# Nanobody design against a Chlorobium TusA family sulfurtransferase

Target, a sulfurtransferase TusA family protein from Chlorobium: MKTLRRLFLANHDIAYTLDVQGISCPANAVRVKAAVGELKDGELLEVLVDEGEAVLRVARTLKDSGYRIVKVEPREQGLSVIVSKK

Starting nanobody (both chains numbered sequentially): QVQLVESGGGLVQAGGSLRLSCAASGLSFSIATMGWFRQAPGKEREFVAAIDMLSDTKYADSVKGRFTISRDNSKNTQYLQMNSLKPEDTAVYYCAAGNYADGMTLGTVDYWGQGTQVTVSS

Co-folded model of the target and the binder:
Amino acid sequence: MKTLRRLFLANHDIAYTLDVQGISCPANAVRVKAAVGELKDGELLEVLVDEGEAVLRVARTLKDSGYRIVKVEPREQGLSVIVSKK
Amino acid sequence: QVQLVESGGGLVQAGGSLRLSCAASGLSFSIATMGWFRQAPGKEREFVAAIDMLSDTKYADSVKGRFTISRDNSKNTQYLQMNSLKPEDTAVYYCAAGNYADGMTLGTVDYWGQGTQVTVSS
């Protein structure tokens, strides 16, 4: 039985996973912005990021840059942010 | 064991105001998208408002300019301020929560409250 997350991901390819946990602002957001700049239509980027100020900074940067945040999920540590090009 | 508990419903005359609250527990509230749906008798449950982790908001066209959604992460609570109420706003209002940051639909809601009745008399 597919979970909702697996079914959604089966409709789109995750092209990259970028781990910015432990990297402070603004360096984490700079790395995320560089990675999303390489996304093609239909591709997804998974960003692993710390809770708190880090995820808020990363999320705001993505939305202000015109990228779509598809999902945000907690992990054992940190968060998974799934991003697509519009 | 996620719990969403609505309060603030009741009976109000047309043109009046109500404020709904939804207290949440058992989820990562600060990253959740929170929202409200409503269901009138004999009708489908419909989207009312949503607020994401950045506090960006969306509203159904029928409530824009009259309803305001907000959140207070320190209290794990979201609010719906309903002004200029109309008899057509009569419904059970449901607190909704999901882990999608991009909007909210019936299919993307992960958790529901039990609902609170709002009745607007003419």

All structures and binding outcomes below were computed, not measured.

## Trial 1

Substituting L to F at position 54 and Y to W at position 100 made the binder's predicted binding far worse. In CDR2, L54 had rested against the target's helical residues L56, A59, R60 and K63, while Y100 in CDR3 had touched target K71. The variant could not be placed reliably on the target. Either larger side chain might have crowded the interface, and the starting design remained the incumbent.

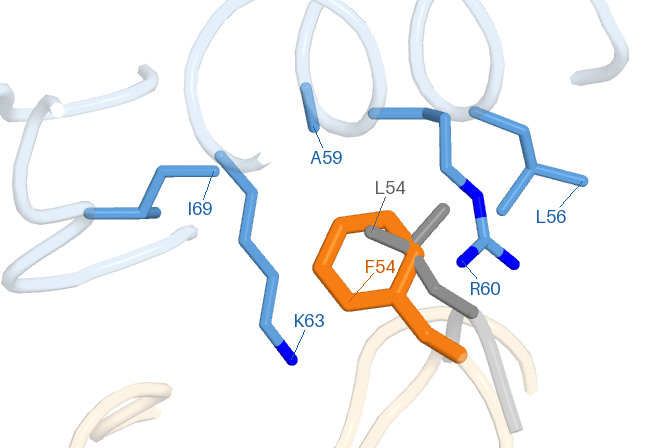
L to F at position 54 near target L56, A59, R60 and K63, with the old side chain in gray, the new one in orange and target residues in blue. Here and below, any dashes link polar atoms that lie close in one sampled model; some don't hold up in repeat predictions, and the text doesn't count them.

## Trial 2

The binder was changed by L to I at position 54, and predicted binding was impaired. I54 still met target L56, A59, R60 and K63, so the contacts did not explain the loss. Isoleucine branches closer to the backbone than leucine and may have fitted the helix less comfortably.

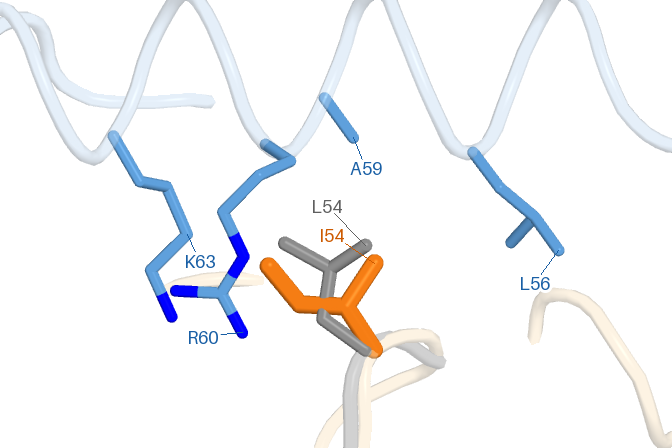
L to I at position 54, with target L56, A59, R60 and K63.

## Trial 3

The variant with only L to F at position 54 was predicted to be a far poorer binder. F54 kept target A59 and K63 but lost L56 and R60, and the binder shifted. The rigid ring probably could not settle where leucine had. It could have accounted for the outcome of trial 1, leaving the effect of tryptophan at position 100 unknown.

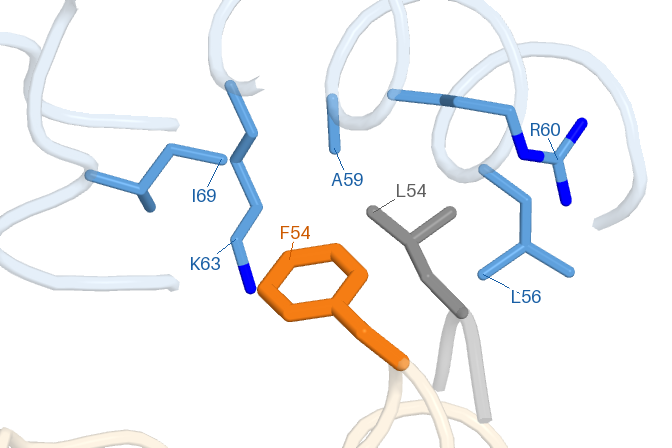
L to F at position 54, with target L56, A59, R60, K63 and I69.

## Trial 4

Together, I to A at position 31 and D to R at position 102 weakened modelled binding greatly. In CDR1, I31 had touched target V72 and L79, whereas A31 reached only L79. In CDR3, D102 had formed a salt bridge with target R68, but R102 found no lasting partner.

The binder moved, losing its D52 salt bridge to target K63 and its A101 contact with target I69. New hydrogen bonds from binder S28 to target E51 and binder N99 to the target's V72 backbone did not compensate, nor did Y100 reaching target I69. Reduced hydrophobic contact and charge repulsion were both plausible causes.

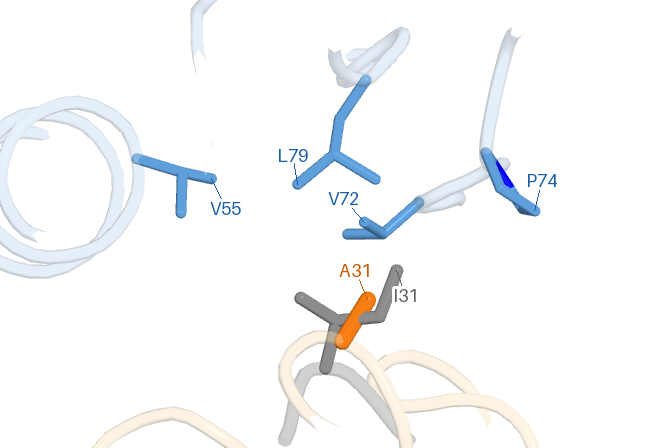
I to A at position 31, with target V55, V72, P74 and L79.

## Trial 5

With A to L at position 101 and G to P at position 103, both in CDR3, predicted binding improved. A101 had touched target I69, yet neither new residue held a persistent contact. The binder shifted, bringing its Y100 against target I69 and V72 while its D102 lost target R68. The gain may therefore have come from reshaping the loop. Both substitutions entered the incumbent.

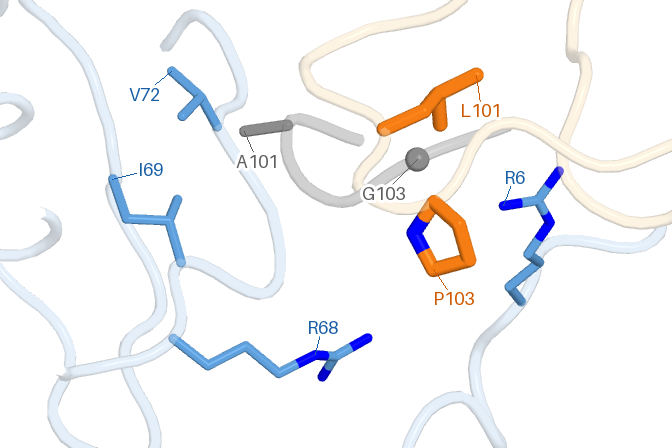
A to L at position 101 and G to P at position 103, with target R6, R68, I69 and V72.

## Trial 6

The variant carrying T to Y at position 108 was predicted to bind less well than the incumbent. Neither side chain at this CDR3 position engaged the target consistently, so the contacts offered no explanation. T108 was retained.

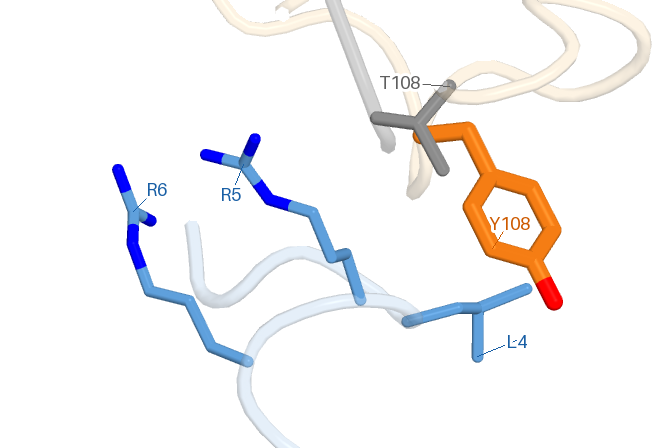
T to Y at position 108, with target L4, R5 and R6.

## Trial 7

Reverting P to G at position 103 made computed binding worse. Neither residue had a stable target contact. Proline restricts the backbone and glycine frees it, so P103 probably helped by holding CDR3 in a useful shape. This supported a role for proline in trial 5, and it stayed.

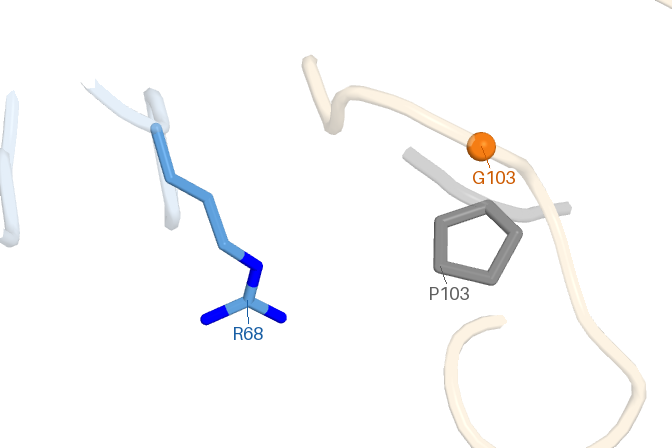
P to G at position 103, with target R68.

## Trial 8

The binder was changed by Y to S at position 100, and predicted binding was enhanced. Y100 had lain against target I69 and V72. The smaller S100 hydrogen-bonded to the backbone of I69 and touched V70.

Its neighbors made backbone-to-backbone hydrogen bonds, binder N99 with target V72 and binder L101 with target I69, and N99 also bonded to target R5. Removing the ring apparently let CDR3 lie closely along the target's strand. This variant became the incumbent.

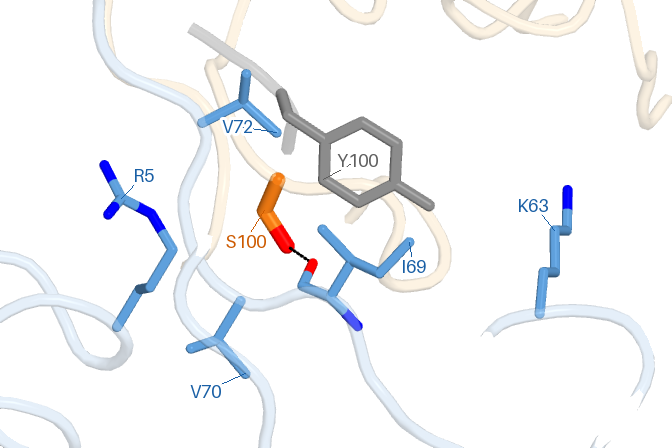
Y to S at position 100, with target R5, K63, I69, V70 and V72.

## Trial 9

The variant with M to Y at position 53 was a much poorer binder in the predictions. In CDR2, M53 had touched target V55. Y53 instead met target L56, A59 and V72, and binder N99 lost its hydrogen bond to target R5. Flexible methionine seemed to suit this hydrophobic patch between helix and strand better than a bulky ring with a polar tip, and it was kept.

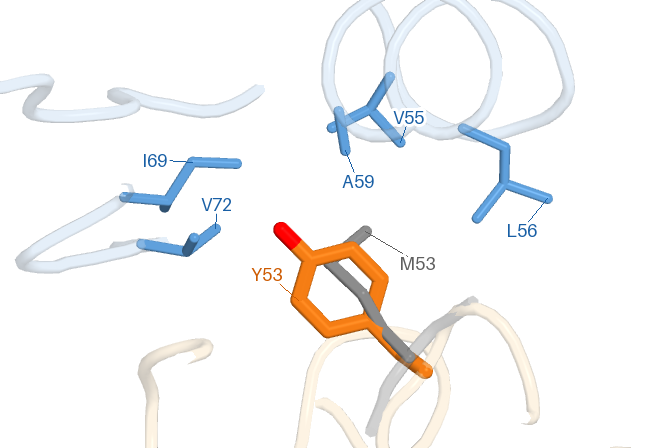
M to Y at position 53, with target V55, L56, A59, I69 and V72.

## Trial 10

Substituting L to M at position 54 lowered predicted binding. M54 kept target A59, R60 and K63 but lost L56. Binder D102 gained packing against target R68, while binder S100 lost its hydrogen bond to the target's I69 backbone. Alongside the isoleucine and phenylalanine results, this suggested that the site required leucine's shape as well as its hydrophobicity.

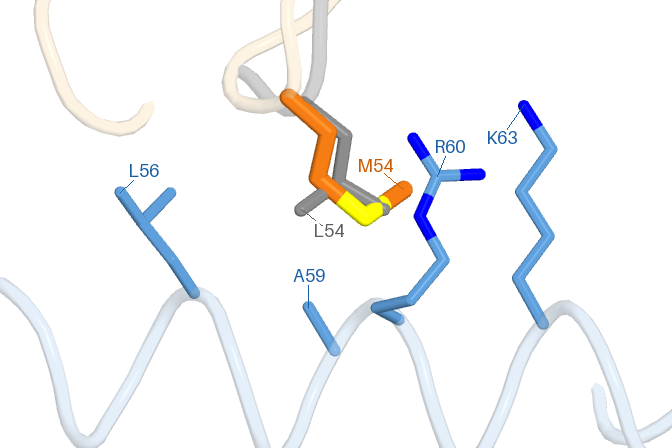
L to M at position 54, with target L56, A59, R60 and K63.

## Trial 11

The binder received L to T at position 54 and D to R at position 102, and a large impairment was predicted. No dependable binding arrangement emerged to replace L54's helix contacts and D102's salt bridge with target R68, which the incumbent had regained. Threonine offers less nonpolar surface, and arginine could have repelled R68, but their effects could not be separated.

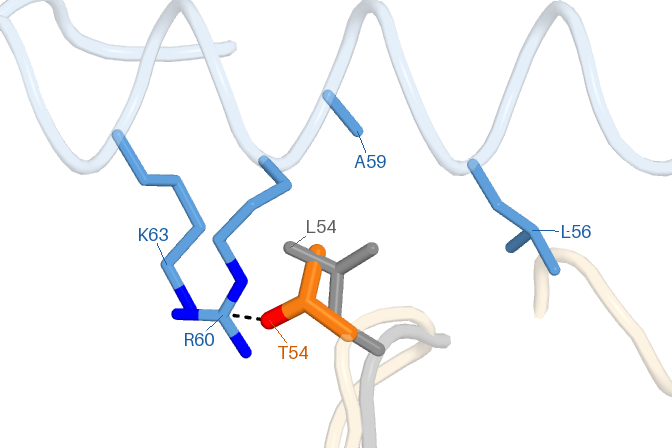
L to T at position 54, with target L56, A59, R60 and K63.

## Trial 12

The variant combining I to M at position 31 and D to T at position 52 was predicted to bind far less well. M31 did not maintain isoleucine's contacts with target V72 and L79. In CDR2, neutral T52 lost aspartate's salt bridge to target K63 and gained nothing in its place. Either loss could have driven the result.

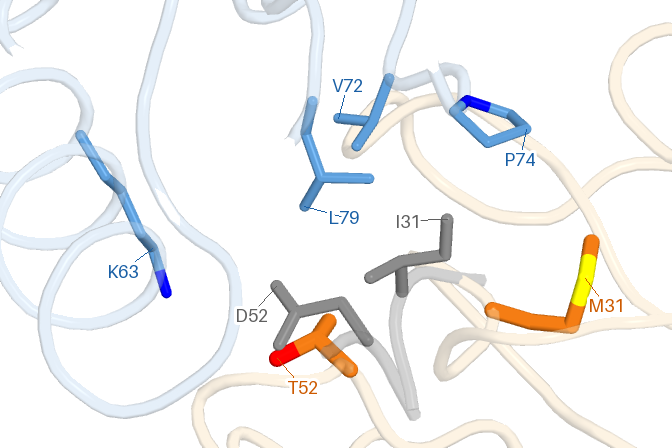
I to M at position 31 and D to T at position 52, with target K63, V72, P74 and L79.

## Trial 13

On its own, D to I at position 52 made predicted binding far worse. The variant had no well-defined position on the target. Isoleucine could not replace the salt bridge to target K63, which suggested that the negative charge mattered here.

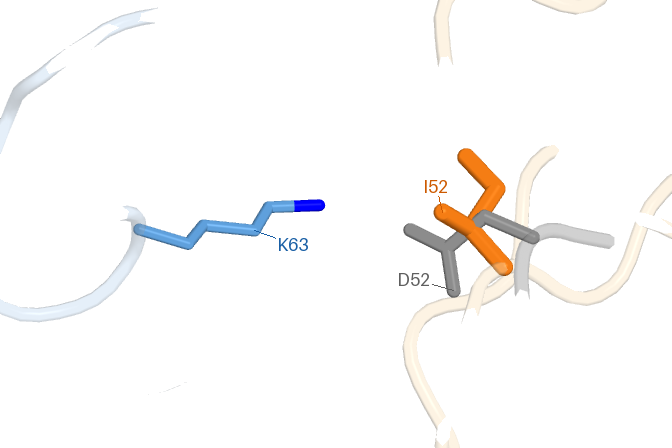
D to I at position 52, with target K63.

## Trial 14

The binder was changed by D to P at position 52, and modelled binding fell sharply. Its placement was again uncertain. Proline may have distorted CDR2, but the simplest inference covering threonine, isoleucine and proline was that none could pair with the charge of target K63. D52 stayed.

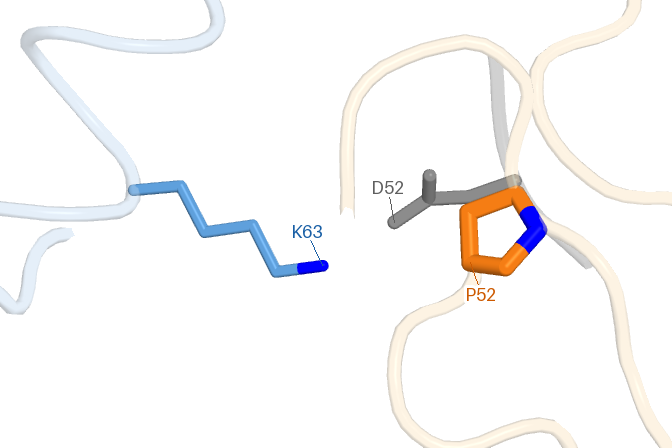
D to P at position 52 near target K63, with the variant laid onto the incumbent's pose.

## Trial 15

The variant with L to V at position 101 was a poorer binder by prediction. Like L101 in the incumbent, V101 touched target I69 and bonded to its backbone, and it also reached target K63. Binder D102 gained packing against target R68, but the hydrogen bonds from binder S100 to target I69 and binder N99 to target R5 disappeared. Valine's branching near the backbone may have disturbed the loop's alignment, and leucine was retained.

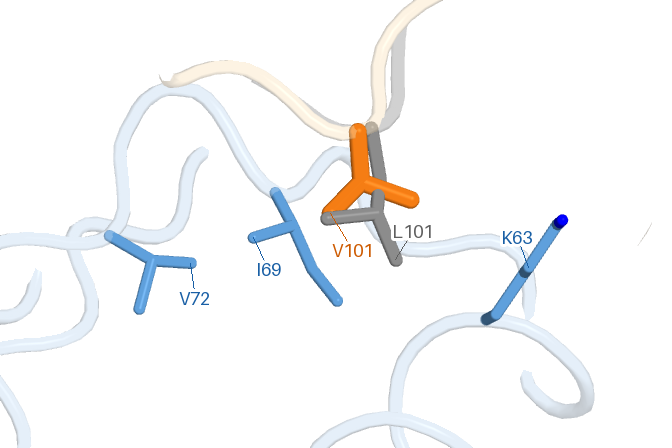
L to V at position 101, with target K63, I69 and V72.

## Trial 16

Substituting I to D at position 31 and D to T at position 102 greatly reduced predicted binding. No credible complex was obtained. Aspartate put a charge where isoleucine had met the hydrophobic target residues V72 and L79, and threonine could not form the salt bridge with target R68. Neither substitution could be blamed alone.

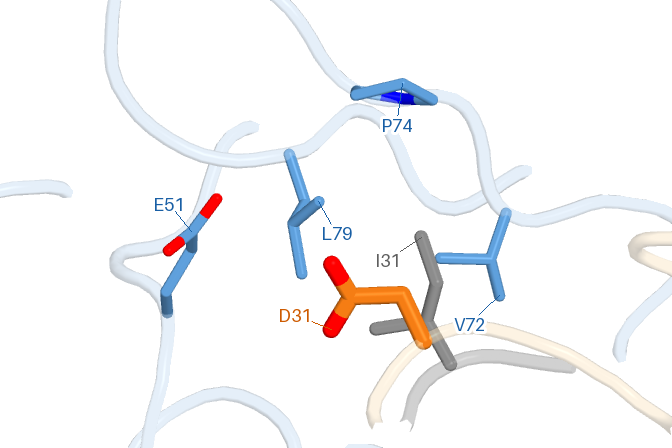
I to D at position 31, with target E51, V72, P74 and L79.

## Trial 17

The binder was changed by S to A at position 28, and predicted binding improved. In CDR1, S28 had held no persistent contact, and A28 only grazed target P74. Target R5 lost both its hydrogen bond with binder N99 and a salt bridge with binder D110. A methyl group might have suited the proline's surface, but the contacts did not readily explain the gain. The substitution was carried forward.

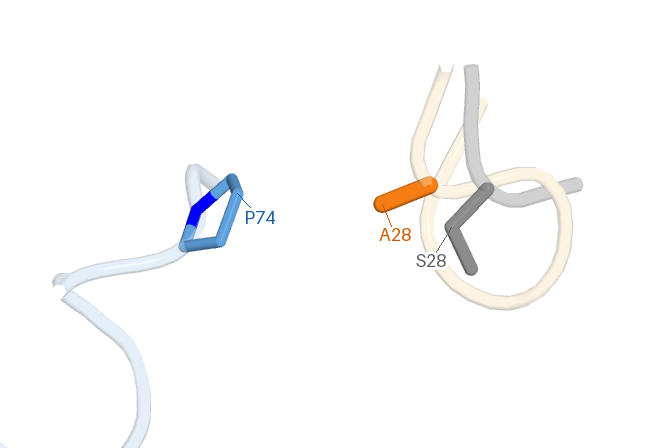
S to A at position 28, with target P74.

## Final design

The best design overall was the trial 17 variant: QVQLVESGGGLVQAGGSLRLSCAASGLAFSIATMGWFRQAPGKEREFVAAIDMLSDTKYADSVKGRFTISRDNSKNTQYLQMNSLKPEDTAVYYCAAGNSLDPMTLGTVDYWGQGTQVTVSS

It carried S to A at position 28, Y to S at position 100, A to L at position 101 and G to P at position 103. Its interface was modelled with confidence, and its predicted binding was far better than the starting design's.

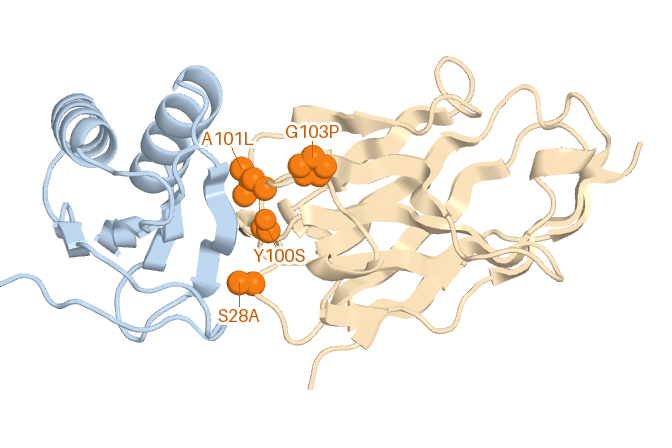
The final complex, with the target in pale blue, the binder in pale orange and the side chains that differ from the start as orange spheres.

## What the target wanted

On the target's helix, the predictions favored leucine at binder position 54 against L56, A59, R60 and K63, and methionine at 53 against V55 and V72. They also favored aspartate at 52, paired with target K63. Binder D56 bridged target R60 and K63, though it was never varied.

Along the target's strand, they favored close backbone pairing, with binder N99 bonded to V72 and L101 to I69. Between those binder residues, a small serine at 100 bonded to the backbone of target I69 and V70. Proline at 103 and alanine at 28 helped with little or no direct contact. Binder I31 covered target V72, E73 and L79, and binder D102 paired with target R68. Keeping both appeared prudent, although each was only replaced alongside another substitution.

The predictions argued against bulky rings at binder positions 53, 54 and 100, and against removing the charge at 52. They also disfavored even conservative replacements for L54 or L101, as well as glycine at 103 and tyrosine at 108.